Engineer: A tryptophan on a strand of molybdopterin synthase catalytic subunit marks the site for this 63-residue minibinder.

The target: MTDNGEGPLDLIKLTHDKLSVDAVSDSVTCPSCGAISLFIGTTRDNFEGKKVVLLEYEAYIPMAEMEFKKICNDIRVRWPAVRYICIQHRLGVVPVTEASVIVGISSPHRGDCMEAVTYCINTLKAKVPIWKKEIYDTEESCWKENKECLWAGKQDGTKKC

The starting binder: SNREGKRVLDDREVIEAERRILMSYDRGEKAKAKDLVDNLSEEDLQRILNKLPLFIDIVEDLQ

Here is the predicted structure of the unmutated complex.
């Protein structure tokens, strides 16, 4: 799919479906743009010396979509030459090596889209209500103890392993 | 305020509180979400509001 000047400029998707790099790249392709910058965030098999089997993502979707729209608007103020912005974030289980997030941005020349992609992913990770949980191969007994924050649990009486 | 004397949370705890409130609210579990909000210190409520200004709409709906 290539840009024909008729579709929305900001393409935001939160989905439980597997993400496609080619689909994101196609969605930001523009005849007047000589550059596309992509960031692909993938699940690594390690965290703090432990083997990670998968990540699980949750989002408060209404607020996440509004924050994504704000990020896109801020990008267009800072880099007015940016043409298309695509932000896709996967929810639920993301196995090792698979993408949890893909950001694609197009511009006439490479400087703008490269800088904008960096801004996008940094701001997204800082401000958007998307949470992740690492699942480890060595934590069978920890399921019952669950390392949740207990500050709220004192009052509601919940204790998890 | 009702929040006097509540423990101030560390960064990980604030993130977990934020998640539990928003996800409970999203699932329609308003009584649980309200209880979690009511247990926040004023400082931690402001930390969440600074990061997520739209959080105020959820707090107000839970009143």
């Amino acid at each position: 799919m290539t840009d024909n000047g008729e579709g929305p400029l900001d393409l935001i998707k939160l989905t439980h479906d597997k993400l496609s790099v080619d689909a994101v790249s196609d969605s930001v392709t523009c005849p007047s743009c000589g550059a596309i910058s992509l960031f692909i965030g993938t699940t690594r098999d390690n965290f703090e010396g432990k083997k990670v089997v998968l990540l699980e993502y949750e989002a408060y979707i209404p607020m996440a979509e509004m924050e994504f729209k704000k990020i896109c608007n801020d990008i267009r103020v800072r880099w007015p030459a940016v043409r298309y912005i695509c932000i896709q974030h996967r929810l639920g289980v993301v196995p090792v090596t698979e993408a949890s997030v893909i950001v694609g941005i197009s511009s006439p020349h490479r400087g703008d889209c490269m800088e904008a992609v960096t801004y996008c992913i940094n701001t997204l990770k800082a401000k958007v209500p998307i949470w992740k949980k690492e699942i480890y191969d060595t934590e069978e007994s920890c399921w019952k103890e669950n390392k949740e924050c207990l500050w709220a649990g004192k009052q509601d009486g919940t204790k998890k392993c | 305020s009702n929040r006097e004397g509540k423990r101030v949370l560390d960064d990980r705890e604030v993130i977990e509180a934020e998640r539990r409130i928003l996800m409970s609210y999203d699932r329609g579990e308003k009584a649980k979400a309200k209880d979690l909000v009511d247990n926040l210190s004023e400082e931690d409520l402001q930390r969440i509001l600074n990061k997520l200004p739209l959080f105020i709409d959820i707090v107000e709906d839970l009143q």

How do they meet?

Analyst: Every structure and binding effect here is inferred by computation, not observed. From the binder's first helix, Glu18, Arg19, Leu22 and Met23 lie against target Trp131, while Leu22, Met23, Tyr25 and Asp26 meet target Tyr60. Further along the binder, Leu52 and Leu54 touch target Met63, and Ile58 reaches Tyr60. This is our first baseline, and only an improvement replaces it.

Engineer: Gain, loss or no change from the binder swaps Leu22Phe, Tyr25Glu and Asn39Tyr?

Analyst: A large predicted loss, with no reliable placement of the binder. Glu25 puts a charge where a ring lies against target Tyr60, which may be costly. But position 22 also grows, and the noncontacting Asn39 changes too, so the cause stays open.

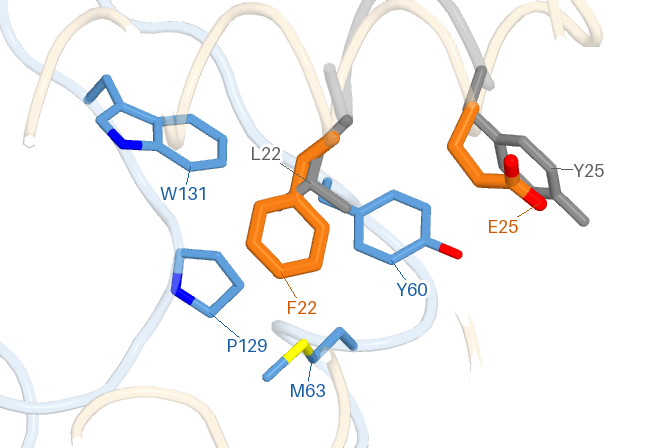
Leu22Phe and Tyr25Glu, old side chains gray and new orange, with target Tyr60, Met63, Pro129 and Trp131 in blue. The close-ups each come from a single predicted structure, whose polar contacts are dashed; the description keeps to bonds found in a majority of the models.

Engineer: Does Ala17Val with Asn39Met and Lys51Thr improve on the baseline?

Analyst: No, predicted binding declines, and the pose becomes uncertain. Binder Ala17 and Asn39 have no steady contacts, and Lys51 only grazes target Ala126 and Lys127, so the contacts don't explain it.

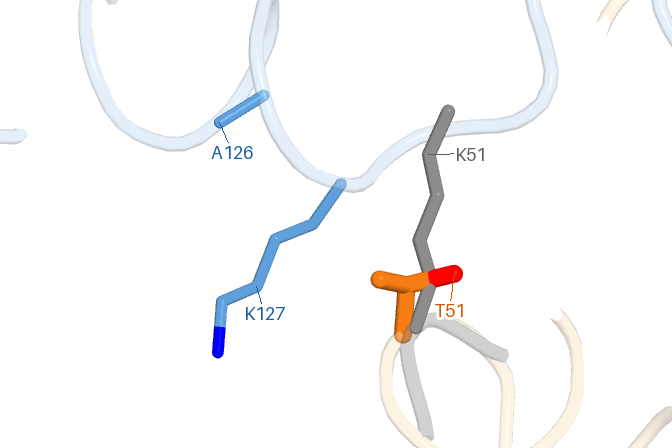
Lys51Thr, overlaid on the baseline pose, near target Ala126 and Lys127.

Engineer: Would Arg20Lys and Asp26Ile compromise the binder's hold?

Analyst: Yes, the predicted hold is far weaker, with no clear pose. Binder Arg20 has no steady partner, whereas Asp26 rests against target Tyr60. Branched, nonpolar isoleucine may fit that spot poorly, though neither swap is isolated.

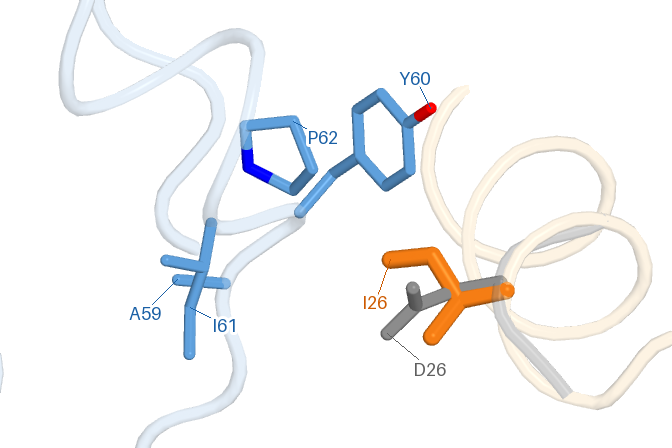
Asp26Ile, overlaid on the baseline pose, beside target Ala59, Tyr60, Ile61 and Pro62.

Engineer: Sort Arg19Glu with Leu54Arg and Ile58Val: stronger binder, weaker binder or no change?

Analyst: Much weaker, as modelled, and it doesn't dock convincingly. Binder Arg19 forms a salt bridge with target Glu58, which glutamate would probably repel. Arg54 brings charge toward target Met63 and Met66, and Val58 offers target Tyr60 less surface. Any of these could contribute.

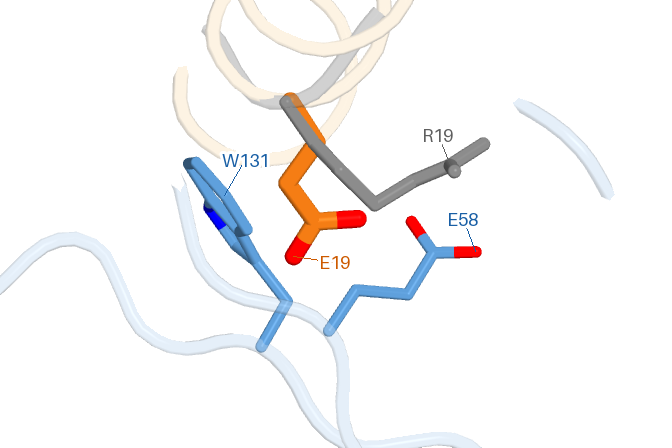
Arg19Glu, overlaid on the baseline pose, with target Glu58 and Trp131.

Engineer: Is binding lower or higher after Arg20Glu and Leu22Lys?

Analyst: Far lower in the prediction, with no dependable pose. Binder Leu22 sits against the rings of target Tyr60 and Trp131, where burying a charge should be expensive. That makes it a likelier cause than position 20, which lacks steady contact.

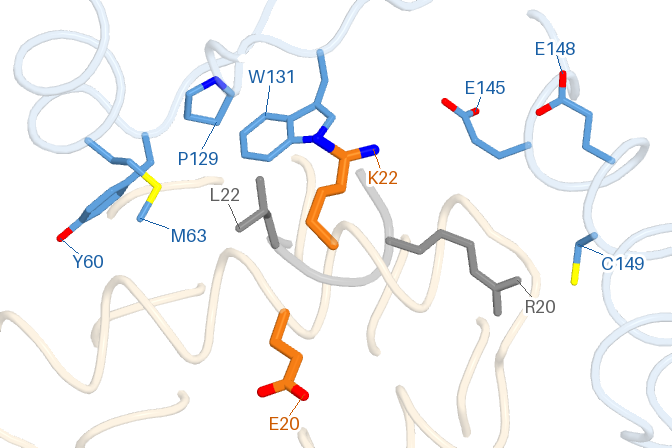
Leu22Lys and Arg20Glu with target residues including Tyr60, Trp131, Glu145 and Glu148.

Engineer: Give me a call on Arg19Trp with Asp26Ile: keep, cut or indifferent?

Analyst: Cut; predicted binding worsens sharply and the placement is unresolved. Tryptophan cannot replace arginine's salt bridge to target Glu58. Asp26Ile, beside target Tyr60, again accompanies a loss, but again has company.

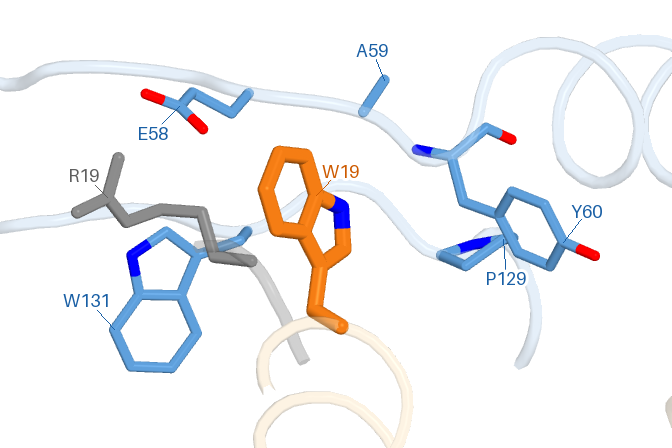
Arg19Trp near target Glu58, Tyr60 and Trp131.

Engineer: Gain, loss or no change from Ile15Tyr?

Analyst: A predicted gain, so Tyr15 joins the baseline. Isoleucine only brushes target Trp131. Tyrosine settles against it and hydrogen-bonds to the backbone of target Lys132, and the pose shifts. A long aromatic side chain with a polar tip seems suited to both the tryptophan and its strand.

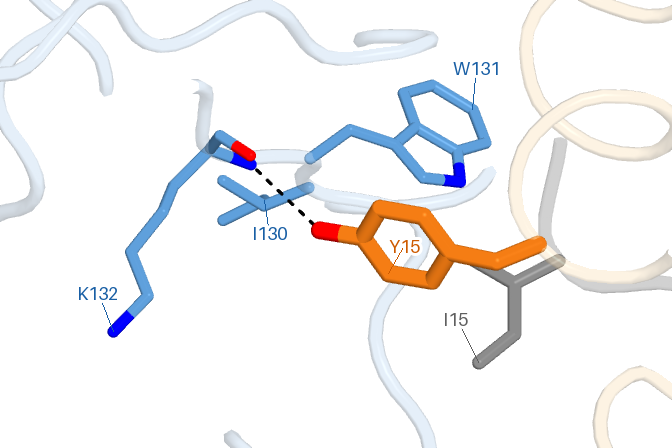
Ile15Tyr beside target Ile130, Trp131 and Lys132.

Engineer: Does the design with Tyr15Ile, Asp35Glu and Leu54Tyr bind better than this baseline?

Analyst: No, computed binding falls steeply. Binder position 15 gives up Trp131 and the backbone bond, meeting target Lys144 and Glu145 instead. Tyr54 keeps target Met63 and Met66 and adds Glu67, while position 35 stays out of contact. Losing Tyr15 plausibly accounts for part of the fall.

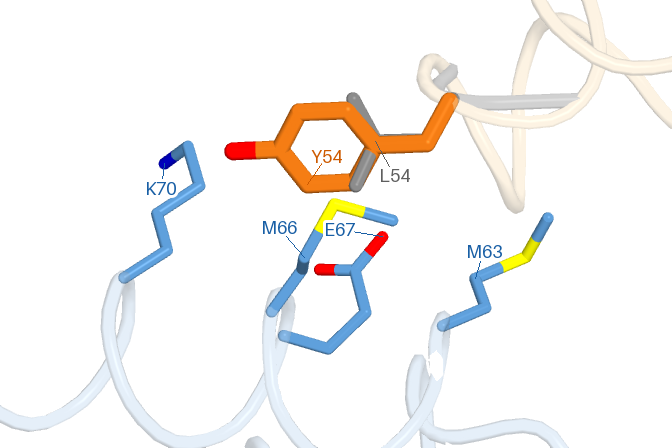
Leu54Tyr, with the old binder overlaid on the new pose, near target Met63, Met66 and Glu67.

Engineer: Would Lys51Leu and Phe55Tyr loosen the hold?

Analyst: Yes, severely, by prediction, leaving no trustworthy pose. Binder Lys51 just skims target Ala126 and Lys127, as Phe55 does target Met63. Such light contacts don't account for so large a loss.

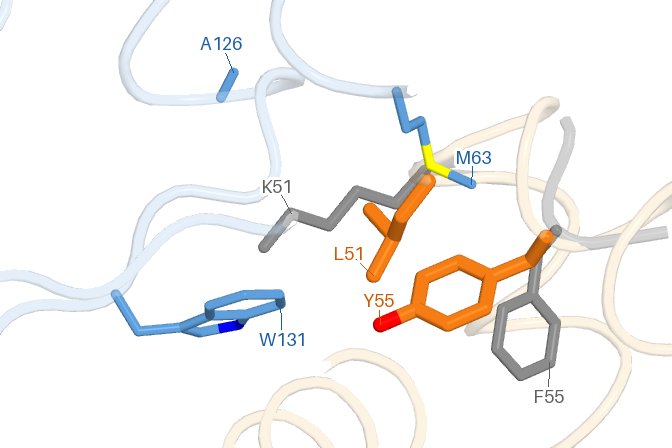
Lys51Leu and Phe55Tyr, overlaid on the baseline pose, with target Met63, Ala126 and Trp131.

Engineer: Stronger, weaker or unchanged with Tyr15Ile, Arg19Trp and Met23Leu?

Analyst: Predicted to be far weaker, with uncertain docking. All three original binder residues touch target Trp131. Tyr15 also bonds to target Lys132, Arg19 pairs with Glu58, and Met23 meets Ala59, so several supports probably go at once.

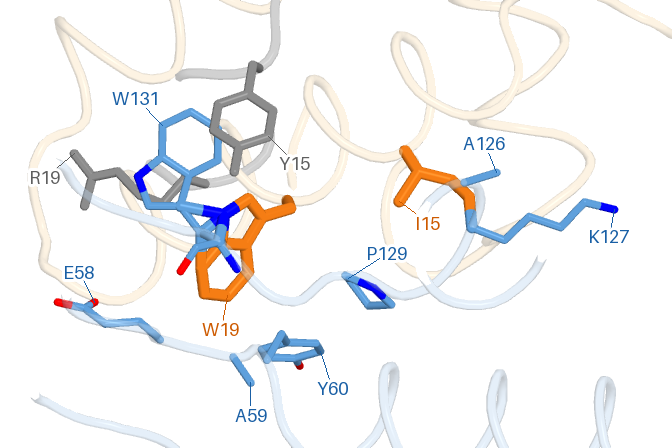
Arg19Trp and Tyr15Ile with target residues including Glu58, Tyr60 and Trp131.

Engineer: Is binding lower or higher after Arg19Leu, Leu54Arg and Phe55Leu?

Analyst: Much lower, as computed, and no pose stands out. Leucine at 19 cannot pair with target Glu58, Arg54 puts charge beside two target methionines, and position 55 loses its ring. Acidic, aromatic and aliphatic replacements for Arg19 all accompany losses, though never as lone swaps.

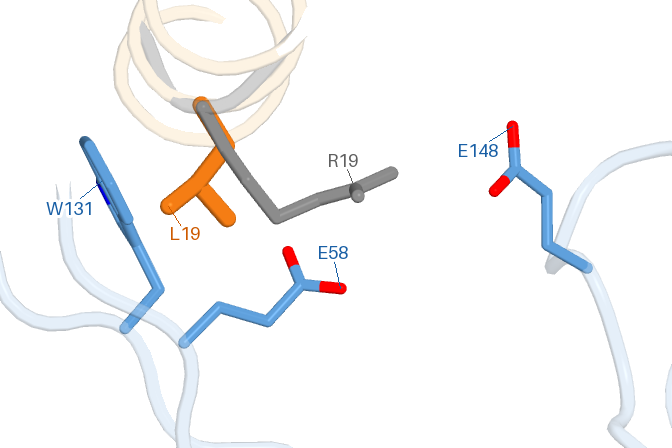
Arg19Leu, overlaid on the baseline pose, near target Glu58, Trp131 and Glu148.

Engineer: Keep, cut or indifferent on Tyr15Val?

Analyst: Cut; modelled binding worsens. Valine scarcely reaches target Trp131 and loses the bond to the Lys132 backbone. Binder Tyr25 also loses its contact with target Tyr60. Like isoleucine, valine appears too short here, and it has no hydroxyl to offer.

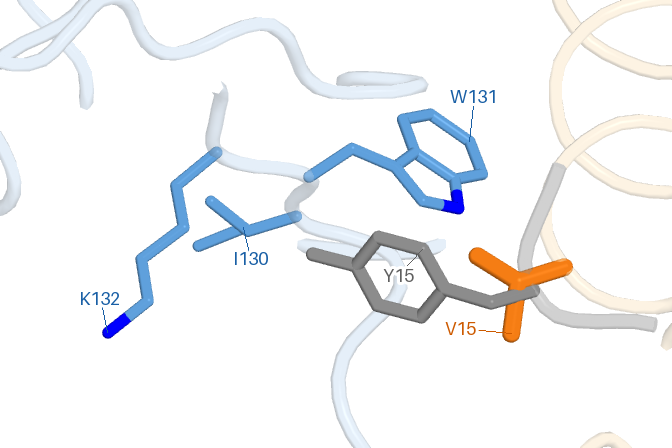
Tyr15Val beside target Ile130, Trp131 and Lys132.

Engineer: Gain, loss or no change from Leu22Phe with Leu52Phe?

Analyst: A predicted gain, and both enter the baseline. Binder Phe22 retains target Tyr60, Met63 and Trp131 and adds Pro129. Phe52 retains target Pro129 and trades Met63 for Lys127 and Trp131. Larger rings may fill this nonpolar patch better, though the credit can't be divided. It also suggests that the earlier loss involving Leu22Phe depends on its companions or context.

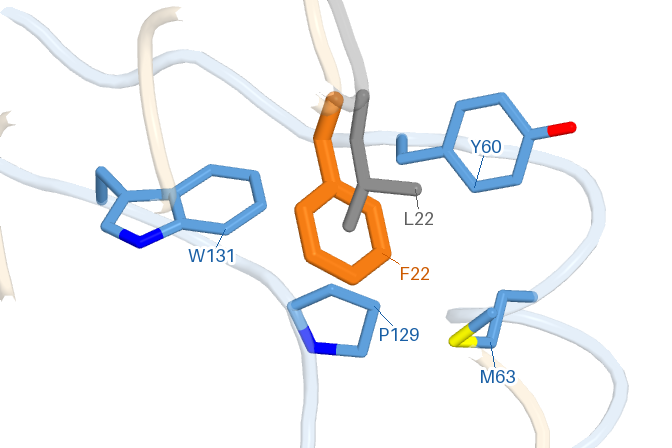
Leu22Phe among target Tyr60, Met63, Pro129 and Trp131.

Engineer: Does Asp38Glu improve on that?

Analyst: No, predicted binding is about on a par, so Asp38 stays. On the binder's second helix, neither side chain makes steady contact with the target, and the charge is unchanged.

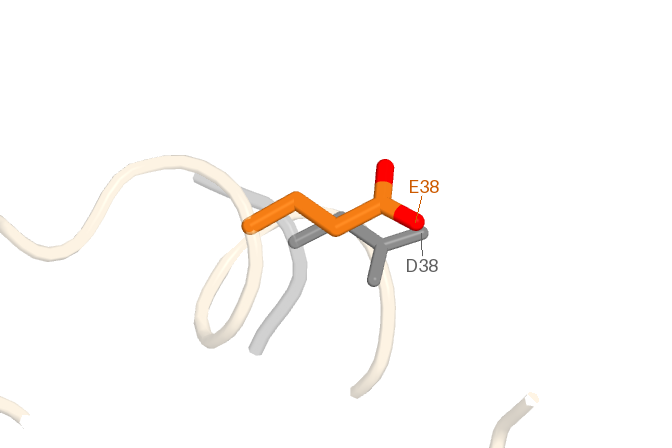
Asp38Glu, with no target residue close enough to draw.

Engineer: Would Glu18Ser and Ile58Tyr compromise the hold?

Analyst: Yes, the expected hold weakens greatly. Binder Ser18 still hydrogen-bonds to target Trp131 but lacks glutamate's packing there. Tyr58 keeps target Tyr60, adds a hydrogen bond to it and reaches Met63. The pose shifts: binder Arg12 meets target Cys142, Val14 meets Trp151, and Tyr15 gains a backbone hydrogen bond to Trp131, while Met23 leaves that tryptophan. Close packing around Trp131 may matter more than these additions.

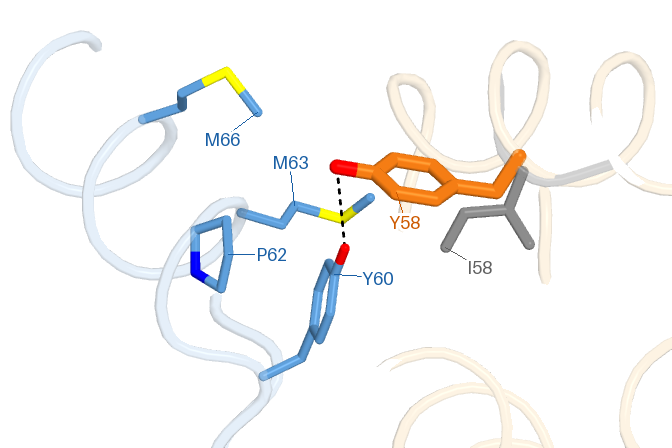
Ile58Tyr, with the old binder overlaid on the new pose, near target Tyr60, Pro62, Met63 and Met66.

Engineer: Which bin for Glu4Arg, Val14Leu and Leu54Gly: stronger, weaker or no change?

Analyst: Stronger, by prediction, and all three carry forward. Binder positions 4 and 14 have no steady contact before or after. Gly54 gives up leucine's packing against target Met63 and Met66, only grazing Met63. Elsewhere, binder Arg12 gains a salt bridge to target Glu48. That may help, but the swapped residues' own contacts don't explain the gain.

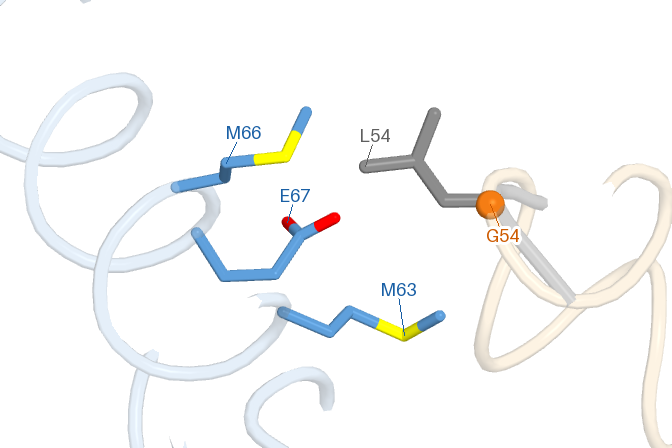
Leu54Gly near target Met63, Met66 and Glu67.

Engineer: Lower or higher after Tyr15Arg, Phe22Tyr and Lys51Glu?

Analyst: Predicted binding is far lower, with no credible placement. Arg15 removes a ring from against target Trp131, Tyr22 brings a hydroxyl into a largely nonpolar patch, and Glu51 reverses a charge near target Lys127. Their effects can't be separated.

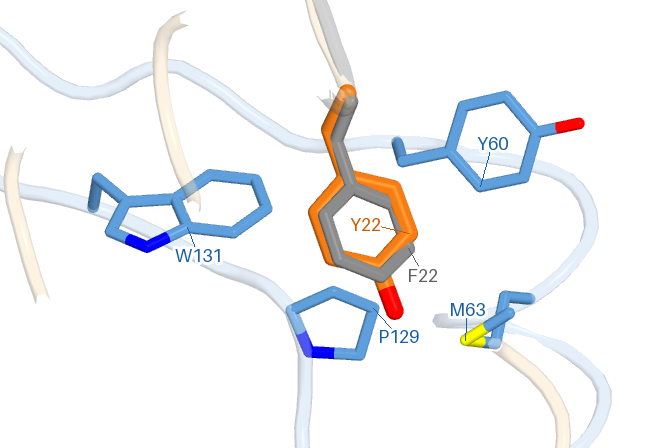
Phe22Tyr, overlaid on the baseline pose, among target Tyr60, Met63, Pro129 and Trp131.

Engineer: Your call on Phe22Val: keep, cut or indifferent?

Analyst: Cut; computed binding drops sharply. Valine still touches target Tyr60 and Trp131 but no longer reaches Met63. This lone swap suggests that being hydrophobic isn't enough at position 22, which also needs bulk.

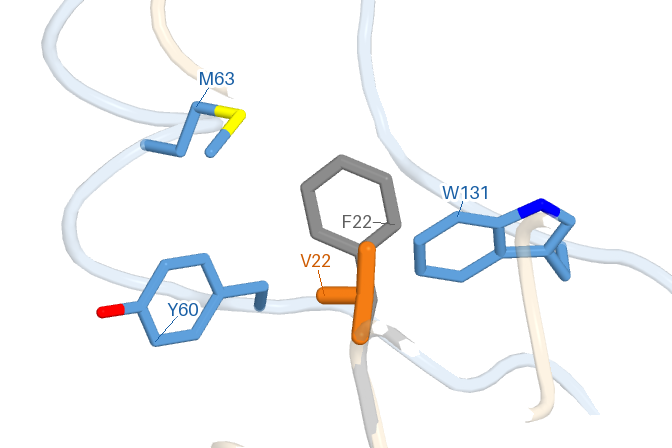
Phe22Val with target Tyr60, Met63 and Trp131.

Engineer: Which design comes out best overall?

Analyst: The one carrying Glu4Arg, Val14Leu, Ile15Tyr, Leu22Phe, Leu52Phe and Leu54Gly. It is predicted to bind far better than the start, with a confidently modelled interface.

Its sequence: SNRRGKRVLDDRELYEAERRIFMSYDRGEKAKAKDLVDNLSEEDLQRILNKFPGFIDIVEDLQ

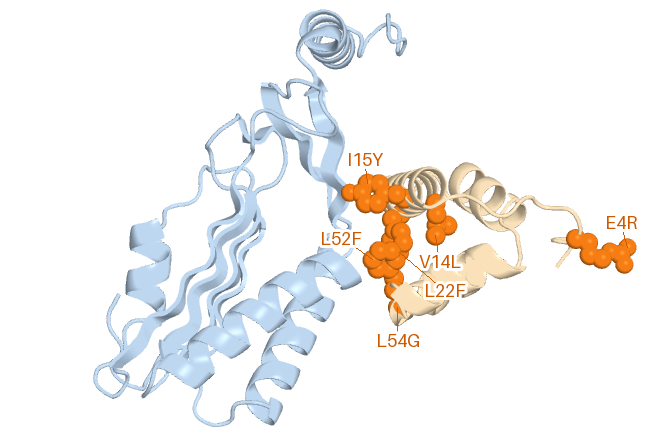
The final complex, target pale blue and binder pale orange, with side chains that differ from the start as orange spheres.

Engineer: So what does this target want from a binder?

Analyst: The predictions favor aromatic packing around target Trp131, Tyr60 and Met63. The clearest evidence is for binder Tyr15, which lies against Trp131 and bonds to the Lys132 backbone, and for a bulky nonpolar residue such as phenylalanine at 22. Binder Phe52, introduced together with Phe22, ends up spanning target Met63, Lys127, Val128, Pro129 and Trp131.

Around that core, binder Glu18 and Met23 flank Trp131, while Tyr25, Asp26 and Ile58 cover Tyr60. Binder Arg19 and Arg12 pair with target Glu58 and Glu48, respectively. These look worth keeping, though no lone swap tests them.

The predictions disfavor short, branched side chains at 15 and 22. Less certainly, they argue against charge at 22, replacing Arg19, and trading packing on Trp131 for contacts elsewhere.